# Side-chain swaps in a minibinder against a four helix bundle protein

The starting design was a 94-residue minibinder that laid its third and fourth helices against the target, a four helix bundle protein from the Terrabacteria group. All structures and binding effects described here were computed, not measured.

Target: MEERLASGHGMARGRSYQDLVAWQRGMDLAEAVYTVTKSWPREERYSLTDQLRRAVVAVPSNIAEGHGRTGPREFLHHCSIACGSLSEAETQLLLAHHLGYVDQPTQDQLMHQTSETARLLHGLMKRLRSSIS

Starting binder: SRRRRRNRRRQRRHKRILRRHLRKRGLSDEKIELVLDAFDAVADTGSFDLDSDLDLEFALGASFRKLRKAGVDLTAADWEIRARASDDLLDEID

Predicted starting complex, target first:
Amino acid sequence: MEERLASGHGMARGRSYQDLVAWQRGMDLAEAVYTVTKSWPREERYSLTDQLRRAVVAVPSNIAEGHGRTGPREFLHHCSIACGSLSEAETQLLLAHHLGYVDQPTQDQLMHQTSETARLLHGLMKRLRSSIS
Amino acid sequence: SRRRRRNRRRQRRHKRILRRHLRKRGLSDEKIELVLDAFDAVADTGSFDLDSDLDLEFALGASFRKLRKAGVDLTAADWEIRARASDDLLDEID
Repeated sequence: MEERLASGHGMARGRSYQDLVAWQRGMDLAEAVYTVTKSWPREERYSLTDQLRRAVVAVPSNIAEGHGRTGPREFLHHCSIACGSLSEAETQLLLAHHLGYVDQPTQDQLMHQTSETARLLHGLMKRLRSSIS
Repeated sequence: SRRRRRNRRRQRRHKRILRRHLRKRGLSDEKIELVLDAFDAVADTGSFDLDSDLDLEFALGASFRKLRKAGVDLTAADWEIRARASDDLLDEID
């Protein structure tokens, strides 16, 4: 079982999770959030900042984990979890803006990146569903 | 081989569509050629079935990672354009 799973991913020369555009954009979003949140109030270090950083990290993490599992159904499941993490991050960005931590131009950019990551992720999920039939 | 010949035909079609979407979204001609050259290099490995949408998605992403590893000077906006155009291609050929 483990060796077959590793062998399925042993085609990594052409099919690494790092080759997925949804993963690449998810990583870009996570980096942007880390950069923006550096300036947030220290009181949020273990609260909103921590929660938002965890949510955006979970996006590419779940895509990578799903790629590492057997078959497209398990991959699709982890992509669904990544979608949930994007919604969580979106909510936390909206809250941060309401609290005054993020100015409007920065908020617009982060919300755009979140939306684009979701669009790419939904495209991947569509293609995975097609391969299941 | 027959697979290699079929892939070259698909490769030309995919490049044509990808070029159109990259240009439409505002990527400069110089940067478009860099993206297409990276796609050619990835496609020429023979590791991907370009008739498969999922394989094509991996191939497109691999070409972008190749550009990033090579240190190609693309702005954040340029990286977004190539990701959007990649998805446009996949949607168009579906």

Binder helix 3 set Leu54, Phe58 and Phe64 against target Leu128, Leu20 and Val21, respectively. Charge pairs surrounded these hydrophobic contacts: binder Arg65 and Arg68 met target Asp19 and Asp28, while acidic side chains from both helices met target Arg15, Arg119 and Arg127.

## Arg65Lys and Arg84Asp

The design with Arg65Lys and Arg84Asp scored far below the start. Binder Arg65 had formed a salt bridge with target Asp19, and Arg84, on helix 4, with target Glu116. The variant could not be placed reliably. Lysine kept its site positive, whereas aspartate may have repelled that glutamate, but neither swap was tested alone.

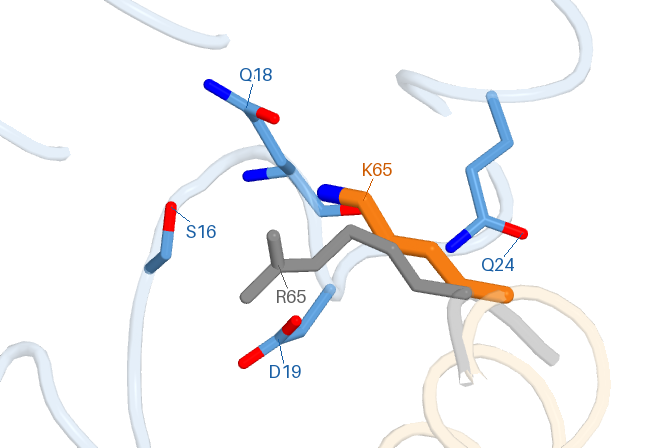
Arg65Lys overlaid on the earlier pose near target Gln18 and Asp19, with the old side chain gray, the new one orange and target residues blue. Throughout, dashed lines are the polar contacts of just the one model drawn; some don't hold up in repeat predictions, and the text doesn't count them.

## Ala62Val and Arg65Glu

Together, Ala62Val and Arg65Glu were expected to hurt. Both original helix 3 residues had touched target Asp19, and no dependable pose emerged without them. Valine might have crowded that aspartate, and glutamate would have faced it with a like charge.

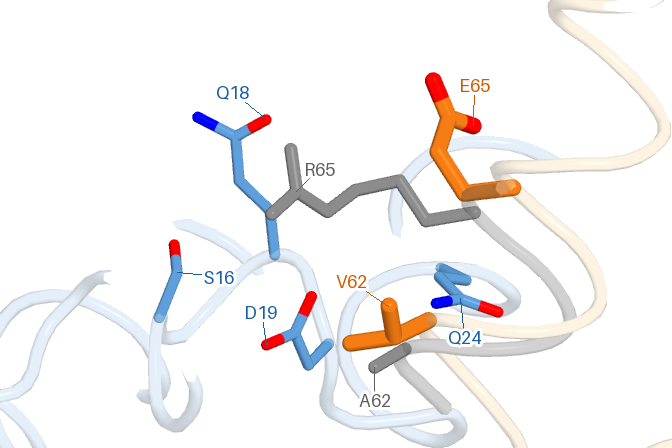
Arg65Glu and Ala62Val overlaid on the earlier pose near target Gln18 and Asp19.

## Arg68Gln and Leu90Pro

With Arg68Gln and Leu90Pro, the modelled interface deteriorated sharply. Binder Arg68 had paired with target Asp28, and Leu90 had rested against target Arg127. The new placement was uncertain, but glutamine lacks the charge for a salt bridge, and proline could have disrupted helix 4.

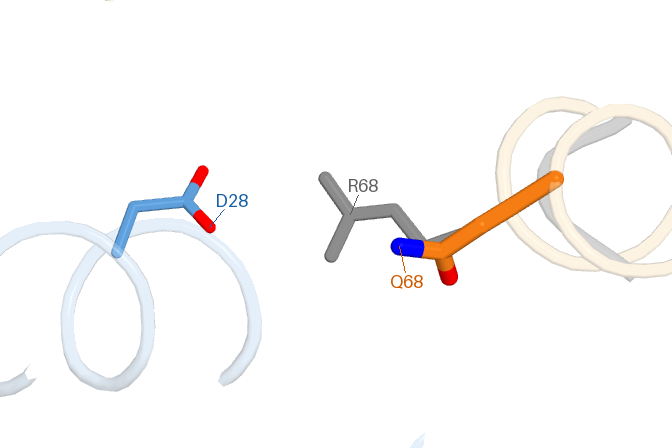
Arg68Gln overlaid on the earlier pose beside target Asp28.

## Phe58Tyr

Phe58Tyr was predicted to be highly advantageous, and this design became the running best. On helix 3, phenylalanine had lain among target Arg15, Ser16, Leu20 and His67. Tyrosine kept most of these neighbours, exchanged Ser16 for Ala12 and added a hydrogen bond to His67. Its hydroxyl probably supplied a polar anchor while the ring preserved the packing. The backbone of binder Ser47 also gained a hydrogen bond to target Arg15, although some helix 4 salt bridges were lost.

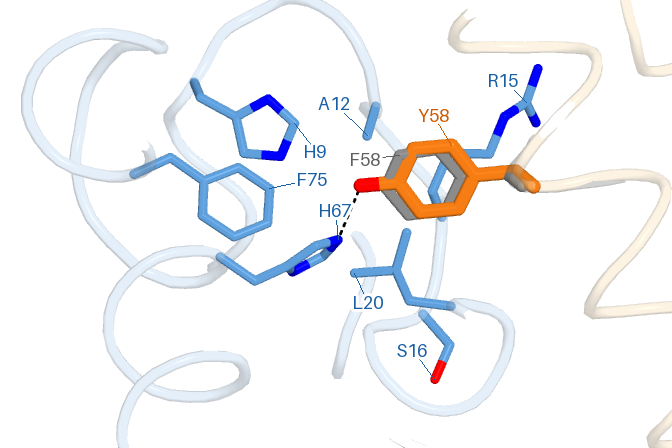
Phe58Tyr among target Ala12, Arg15, Ser16, Leu20 and His67.

## Ser47Phe and Glu57Met

Adding Ser47Phe and Glu57Met was predicted to be severely damaging. Binder Ser47, in a loop, had held target Arg15 through its backbone, while Glu57 had touched target Leu124 and paired with Arg127. Losing that charge is a plausible cause, though there was no trustworthy pose to confirm it.

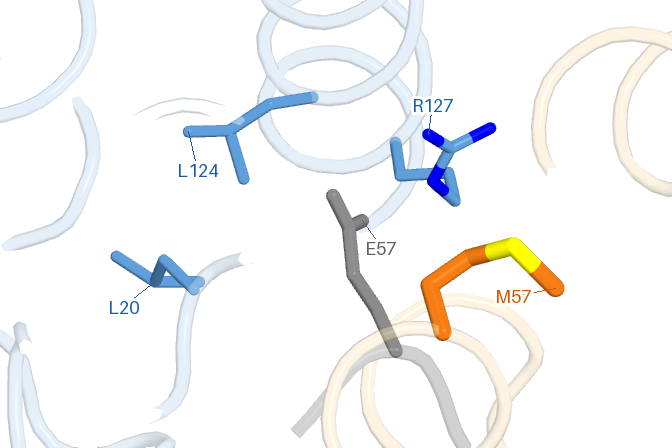
Glu57Met overlaid on the earlier pose near target Leu124 and Arg127.

## Phe48Tyr and Asp87Glu

The design carrying Phe48Tyr and Asp87Glu scored above the running best, and both swaps were kept. In the binder loop, Tyr48 lay against target Arg15 as phenylalanine had. On helix 4, Glu87 retained the contact with target Leu120 and the salt bridge to Arg127, but lost the bridge to Arg119. Binder Phe64 also gained contact with target Gln24. These small shifts did not clearly explain the gain or single out either swap.

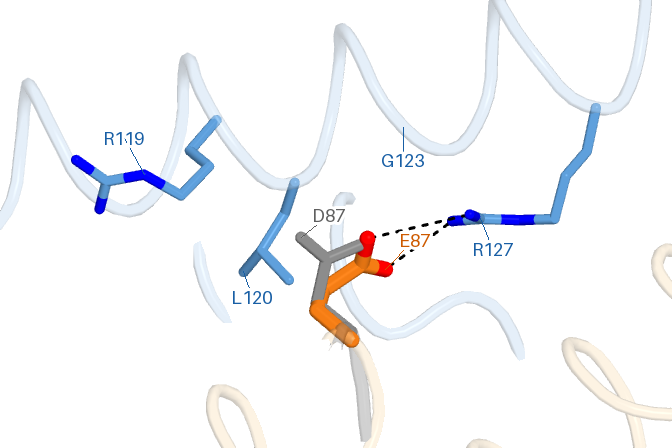
Asp87Glu beside target Arg119, Leu120 and Arg127.

## Asp53Tyr

Asp53Tyr was expected to hurt badly. Old and new side chains both touched target Arg127 from helix 3, but elsewhere binder Phe64 lost target Gln24, and binder Glu80 lost its hydrogen bond to target His112. An acid near the arginine may have been useful even without a salt bridge.

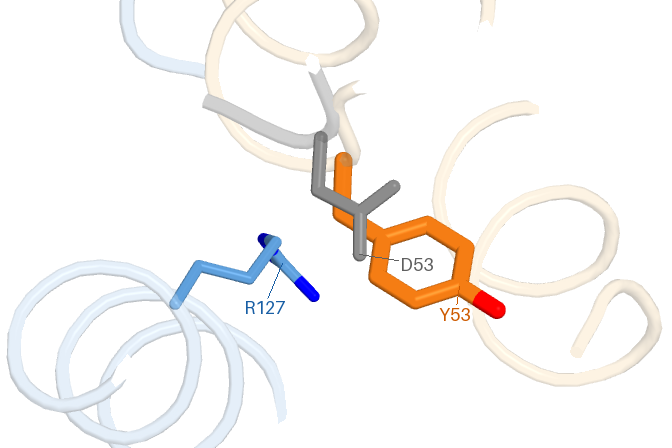
Asp53Tyr beside target Arg127.

## Glu87Met

The modelled interface deteriorated greatly with Glu87Met. Methionine packed against target Arg119 and Leu120 but gave up the glutamate's salt bridge to Arg127. New bridges elsewhere on binder helix 4 did not compensate, suggesting that this position needed charge more than packing.

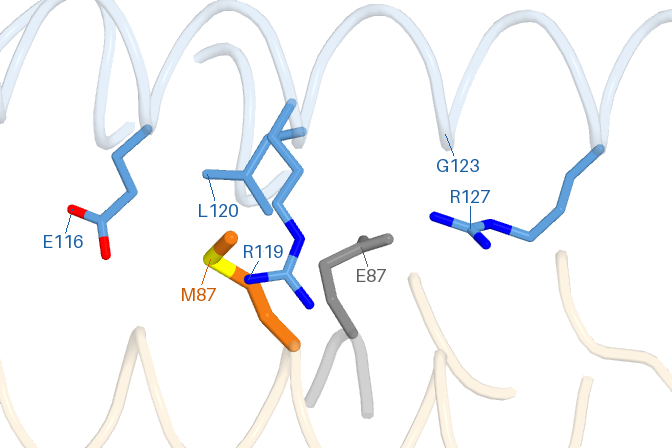
Glu87Met near target Arg119, Leu120 and Arg127.

## Glu87Arg

Glu87Arg scored far below the running best. No reliable pose was found, but the swap would have put a positive charge where glutamate had paired with target Arg127. Together with the methionine result, this argued for an acid here.

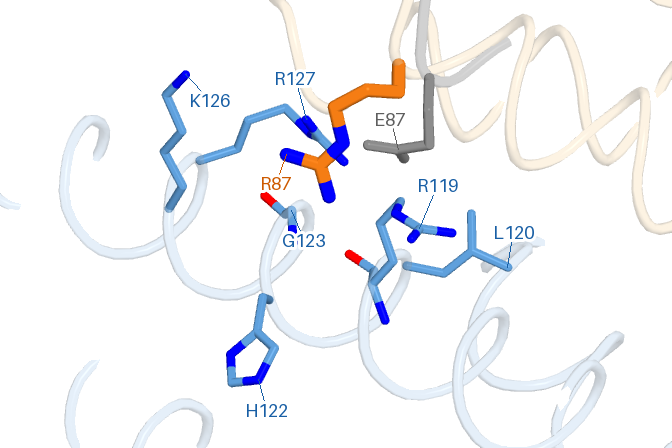
Glu87Arg overlaid on the earlier pose near target Arg119, Lys126 and Arg127.

## Tyr48Met and Asp94Lys

The pairing of Tyr48Met with Asp94Lys was predicted to be damaging. Methionine only grazed target Arg15, where the ring had packed. At the binder's C terminus, Asp94 had paired with target Lys126, whereas lysine found no lasting partner. Either loss could have been responsible.

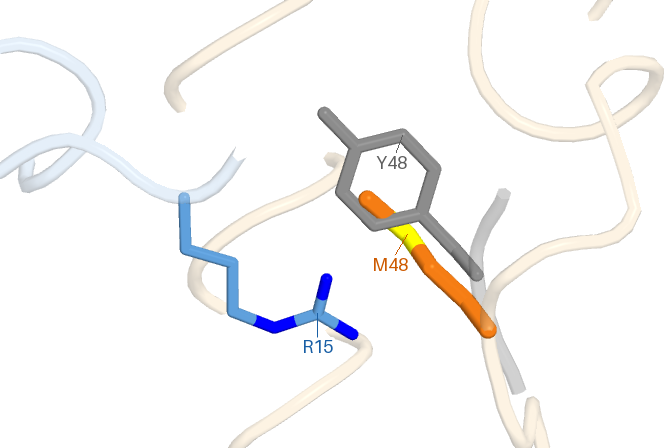
Tyr48Met beside target Arg15.

## Glu57Arg and Glu80His

Glu57Arg with Glu80His was expected to hurt severely. Binder Glu57 had bridged to target Arg127, and Glu80, on helix 4, had hydrogen-bonded to target His112. The variant's position was unresolved, so repulsion between the new arginine and target Arg127 remained only a likely contributor.

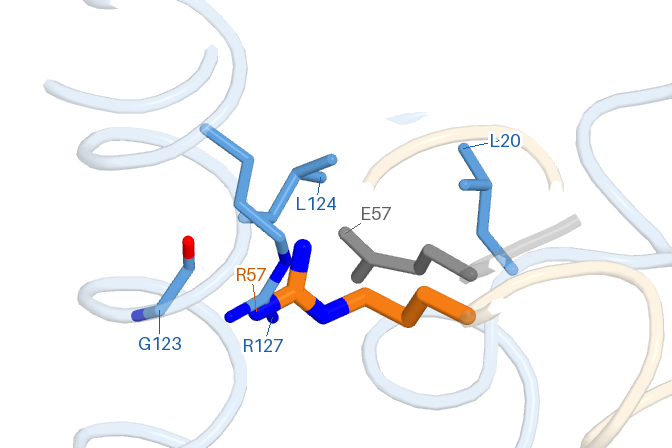
Glu57Arg overlaid on the earlier pose near target Leu124 and Arg127.

## Glu57Tyr and Ala83Thr

Combining Glu57Tyr and Ala83Thr gave a design that scored far below the running best. It had no convincing pose. Tyrosine removed the charge facing target Arg127, while the branched threonine may have fitted poorly on helix 4, where alanine had sat against target Arg25.

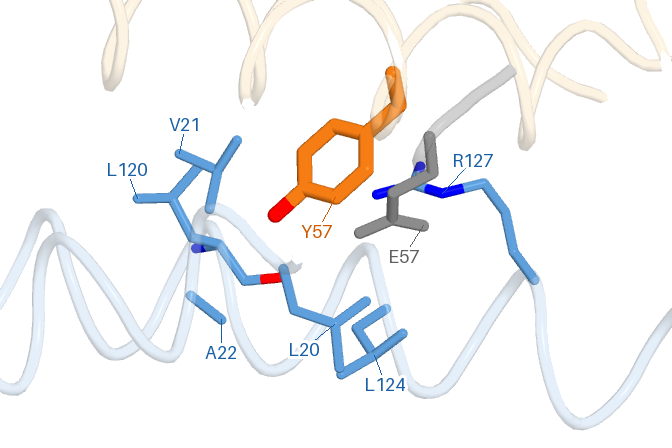
Glu57Tyr overlaid on the earlier pose near target Leu20, Leu124 and Arg127.

## Leu54Tyr and Ala83Tyr

Leu54Tyr and Ala83Tyr together were predicted to be very damaging. Binder Tyr54 kept the leucine's contact with target Leu128 and hydrogen-bonded to His9. Binder Tyr83 kept target Arg25, reached Val21 and hydrogen-bonded to Gln24. However, binder Glu57 and Phe64 lost their packing against target Arg127 and Gln24, respectively. The larger rings may have made their contacts at the expense of the surrounding fit.

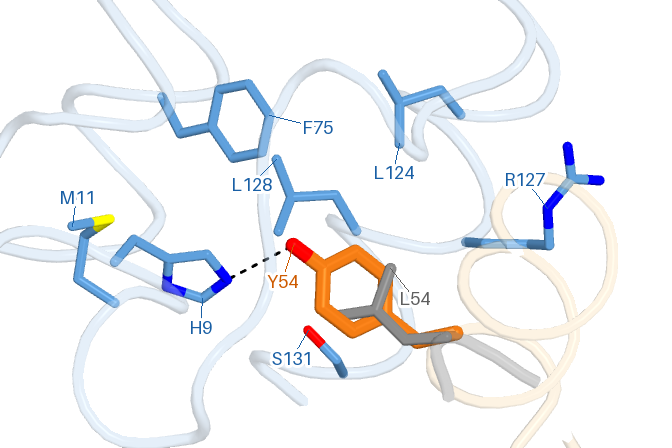
Leu54Tyr among target His9, Met11 and Leu128.

## Ala76Glu and Glu80Ser

With Ala76Glu and Glu80Ser, the modelled interface improved greatly, and both helix 4 swaps joined the running best. Binder Ala76 had made no consistent contact, but Glu76 formed a salt bridge with target Arg25 and hydrogen bonds with Gln109 and Gln113, despite lying near the target's Asp28 and Glu116.

Binder Glu80 had bonded to target His112 while sitting against the like-charged Glu116. Serine instead hydrogen-bonded to that glutamate, and binder Arg84 regained its salt bridge to it. Moving the acid a helical turn probably eased repulsion and reached new partners, though the swaps' shares could not be separated.

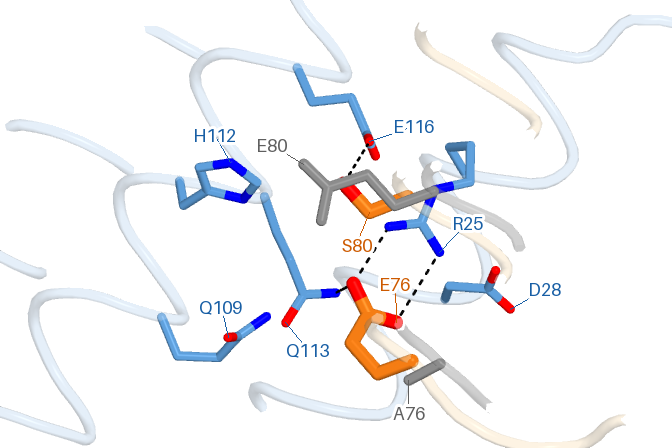
Glu80Ser and Ala76Glu near target Arg25, Gln109, His112, Gln113 and Glu116.

## Glu57Val and Tyr58Gln

Introducing Glu57Val and Tyr58Gln was expected to hurt a great deal. The complex could not be modelled with confidence. These swaps removed both the acid that paired with target Arg127 and the ring that lay among target Arg15, Leu20 and His67, presumably depriving helix 3 of adjacent anchors.

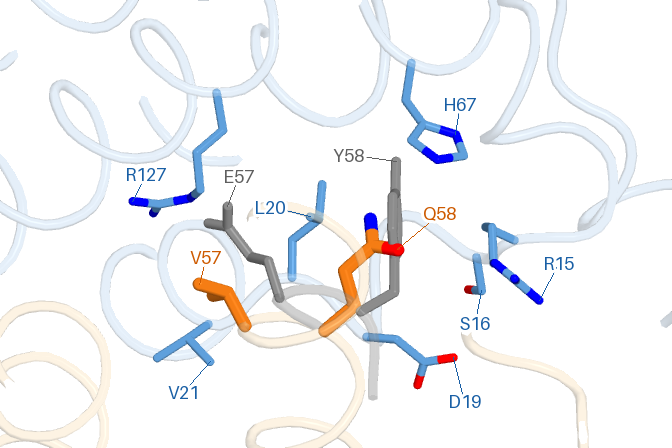
Tyr58Gln and Glu57Val overlaid on the earlier pose near target Arg15, Leu20, His67 and Arg127.

## Arg65Ile

The Arg65Ile design scored far below the running best. Isoleucine still touched target Gln18 and Asp19 but could not reproduce the arginine's hydrogen bond to the former or salt bridge to the latter. Binder Ala62 also lost contact with that aspartate. Hydrophobic packing seemed a poor substitute on this polar patch.

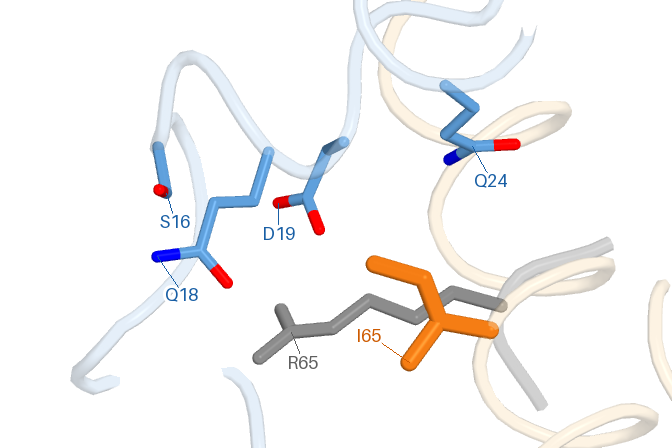
Arg65Ile beside target Gln18 and Asp19.

## Phe64Leu

Phe64Leu made the modelled interface deteriorate steeply. Leucine still met target Val21, so the local contacts did not explain the drop. Binder Ser80 lost its hydrogen bond to target Glu116, hinting that the larger ring had helped to seat helix 4.

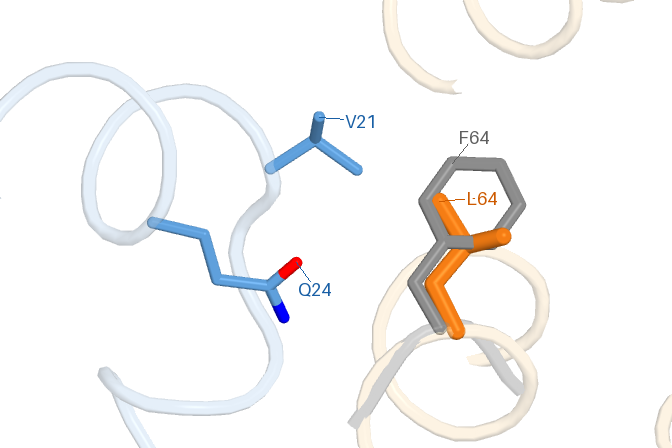
Phe64Leu near target Val21 and Gln24.

## The design with Phe48Tyr, Phe58Tyr, Ala76Glu, Glu80Ser and Asp87Glu

The best design overall carried these five swaps. It scored far above the start, and its interface was predicted with confidence.

Final binder: SRRRRRNRRRQRRHKRILRRHLRKRGLSDEKIELVLDAFDAVADTGSYDLDSDLDLEYALGASFRKLRKAGVDLTEADWSIRARASEDLLDEID

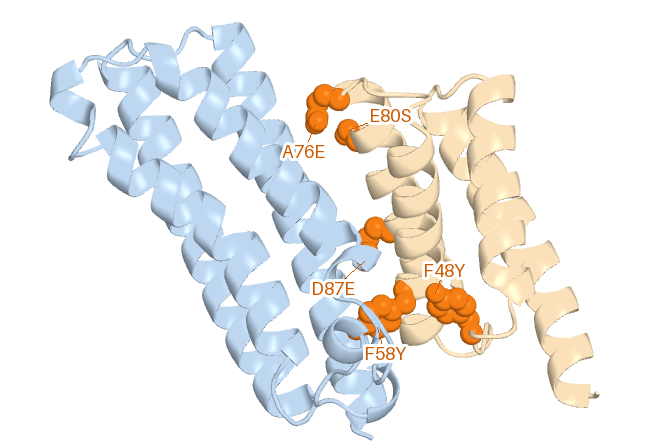
The whole final complex, with the target pale blue, the binder pale orange and side chains that differ from the start as orange spheres.

## What this target wants from a binder

On binder helix 3, the predictions favored tyrosine at 58 to pack and hydrogen-bond at target His67, phenylalanine over leucine at 64, and arginine at 65 facing target Gln18 and Asp19. Around target Arg127 they favored acids at binder positions 53 and 87, and probably 57, which was only changed alongside other residues. Paired swaps also supported an aromatic ring at binder position 48, and glutamate at 76 with serine at 80 opposite target Arg25 and Glu116.

The predictions disfavored reversing paired charges or trading them for hydrophobic contacts. Designs with proline in helix 4, or with bulky rings at both 54 and 83, also fared poorly. Added polar contacts were favored when the existing aromatic packing and the charge pairs with target Asp19 and Arg127 stayed in place.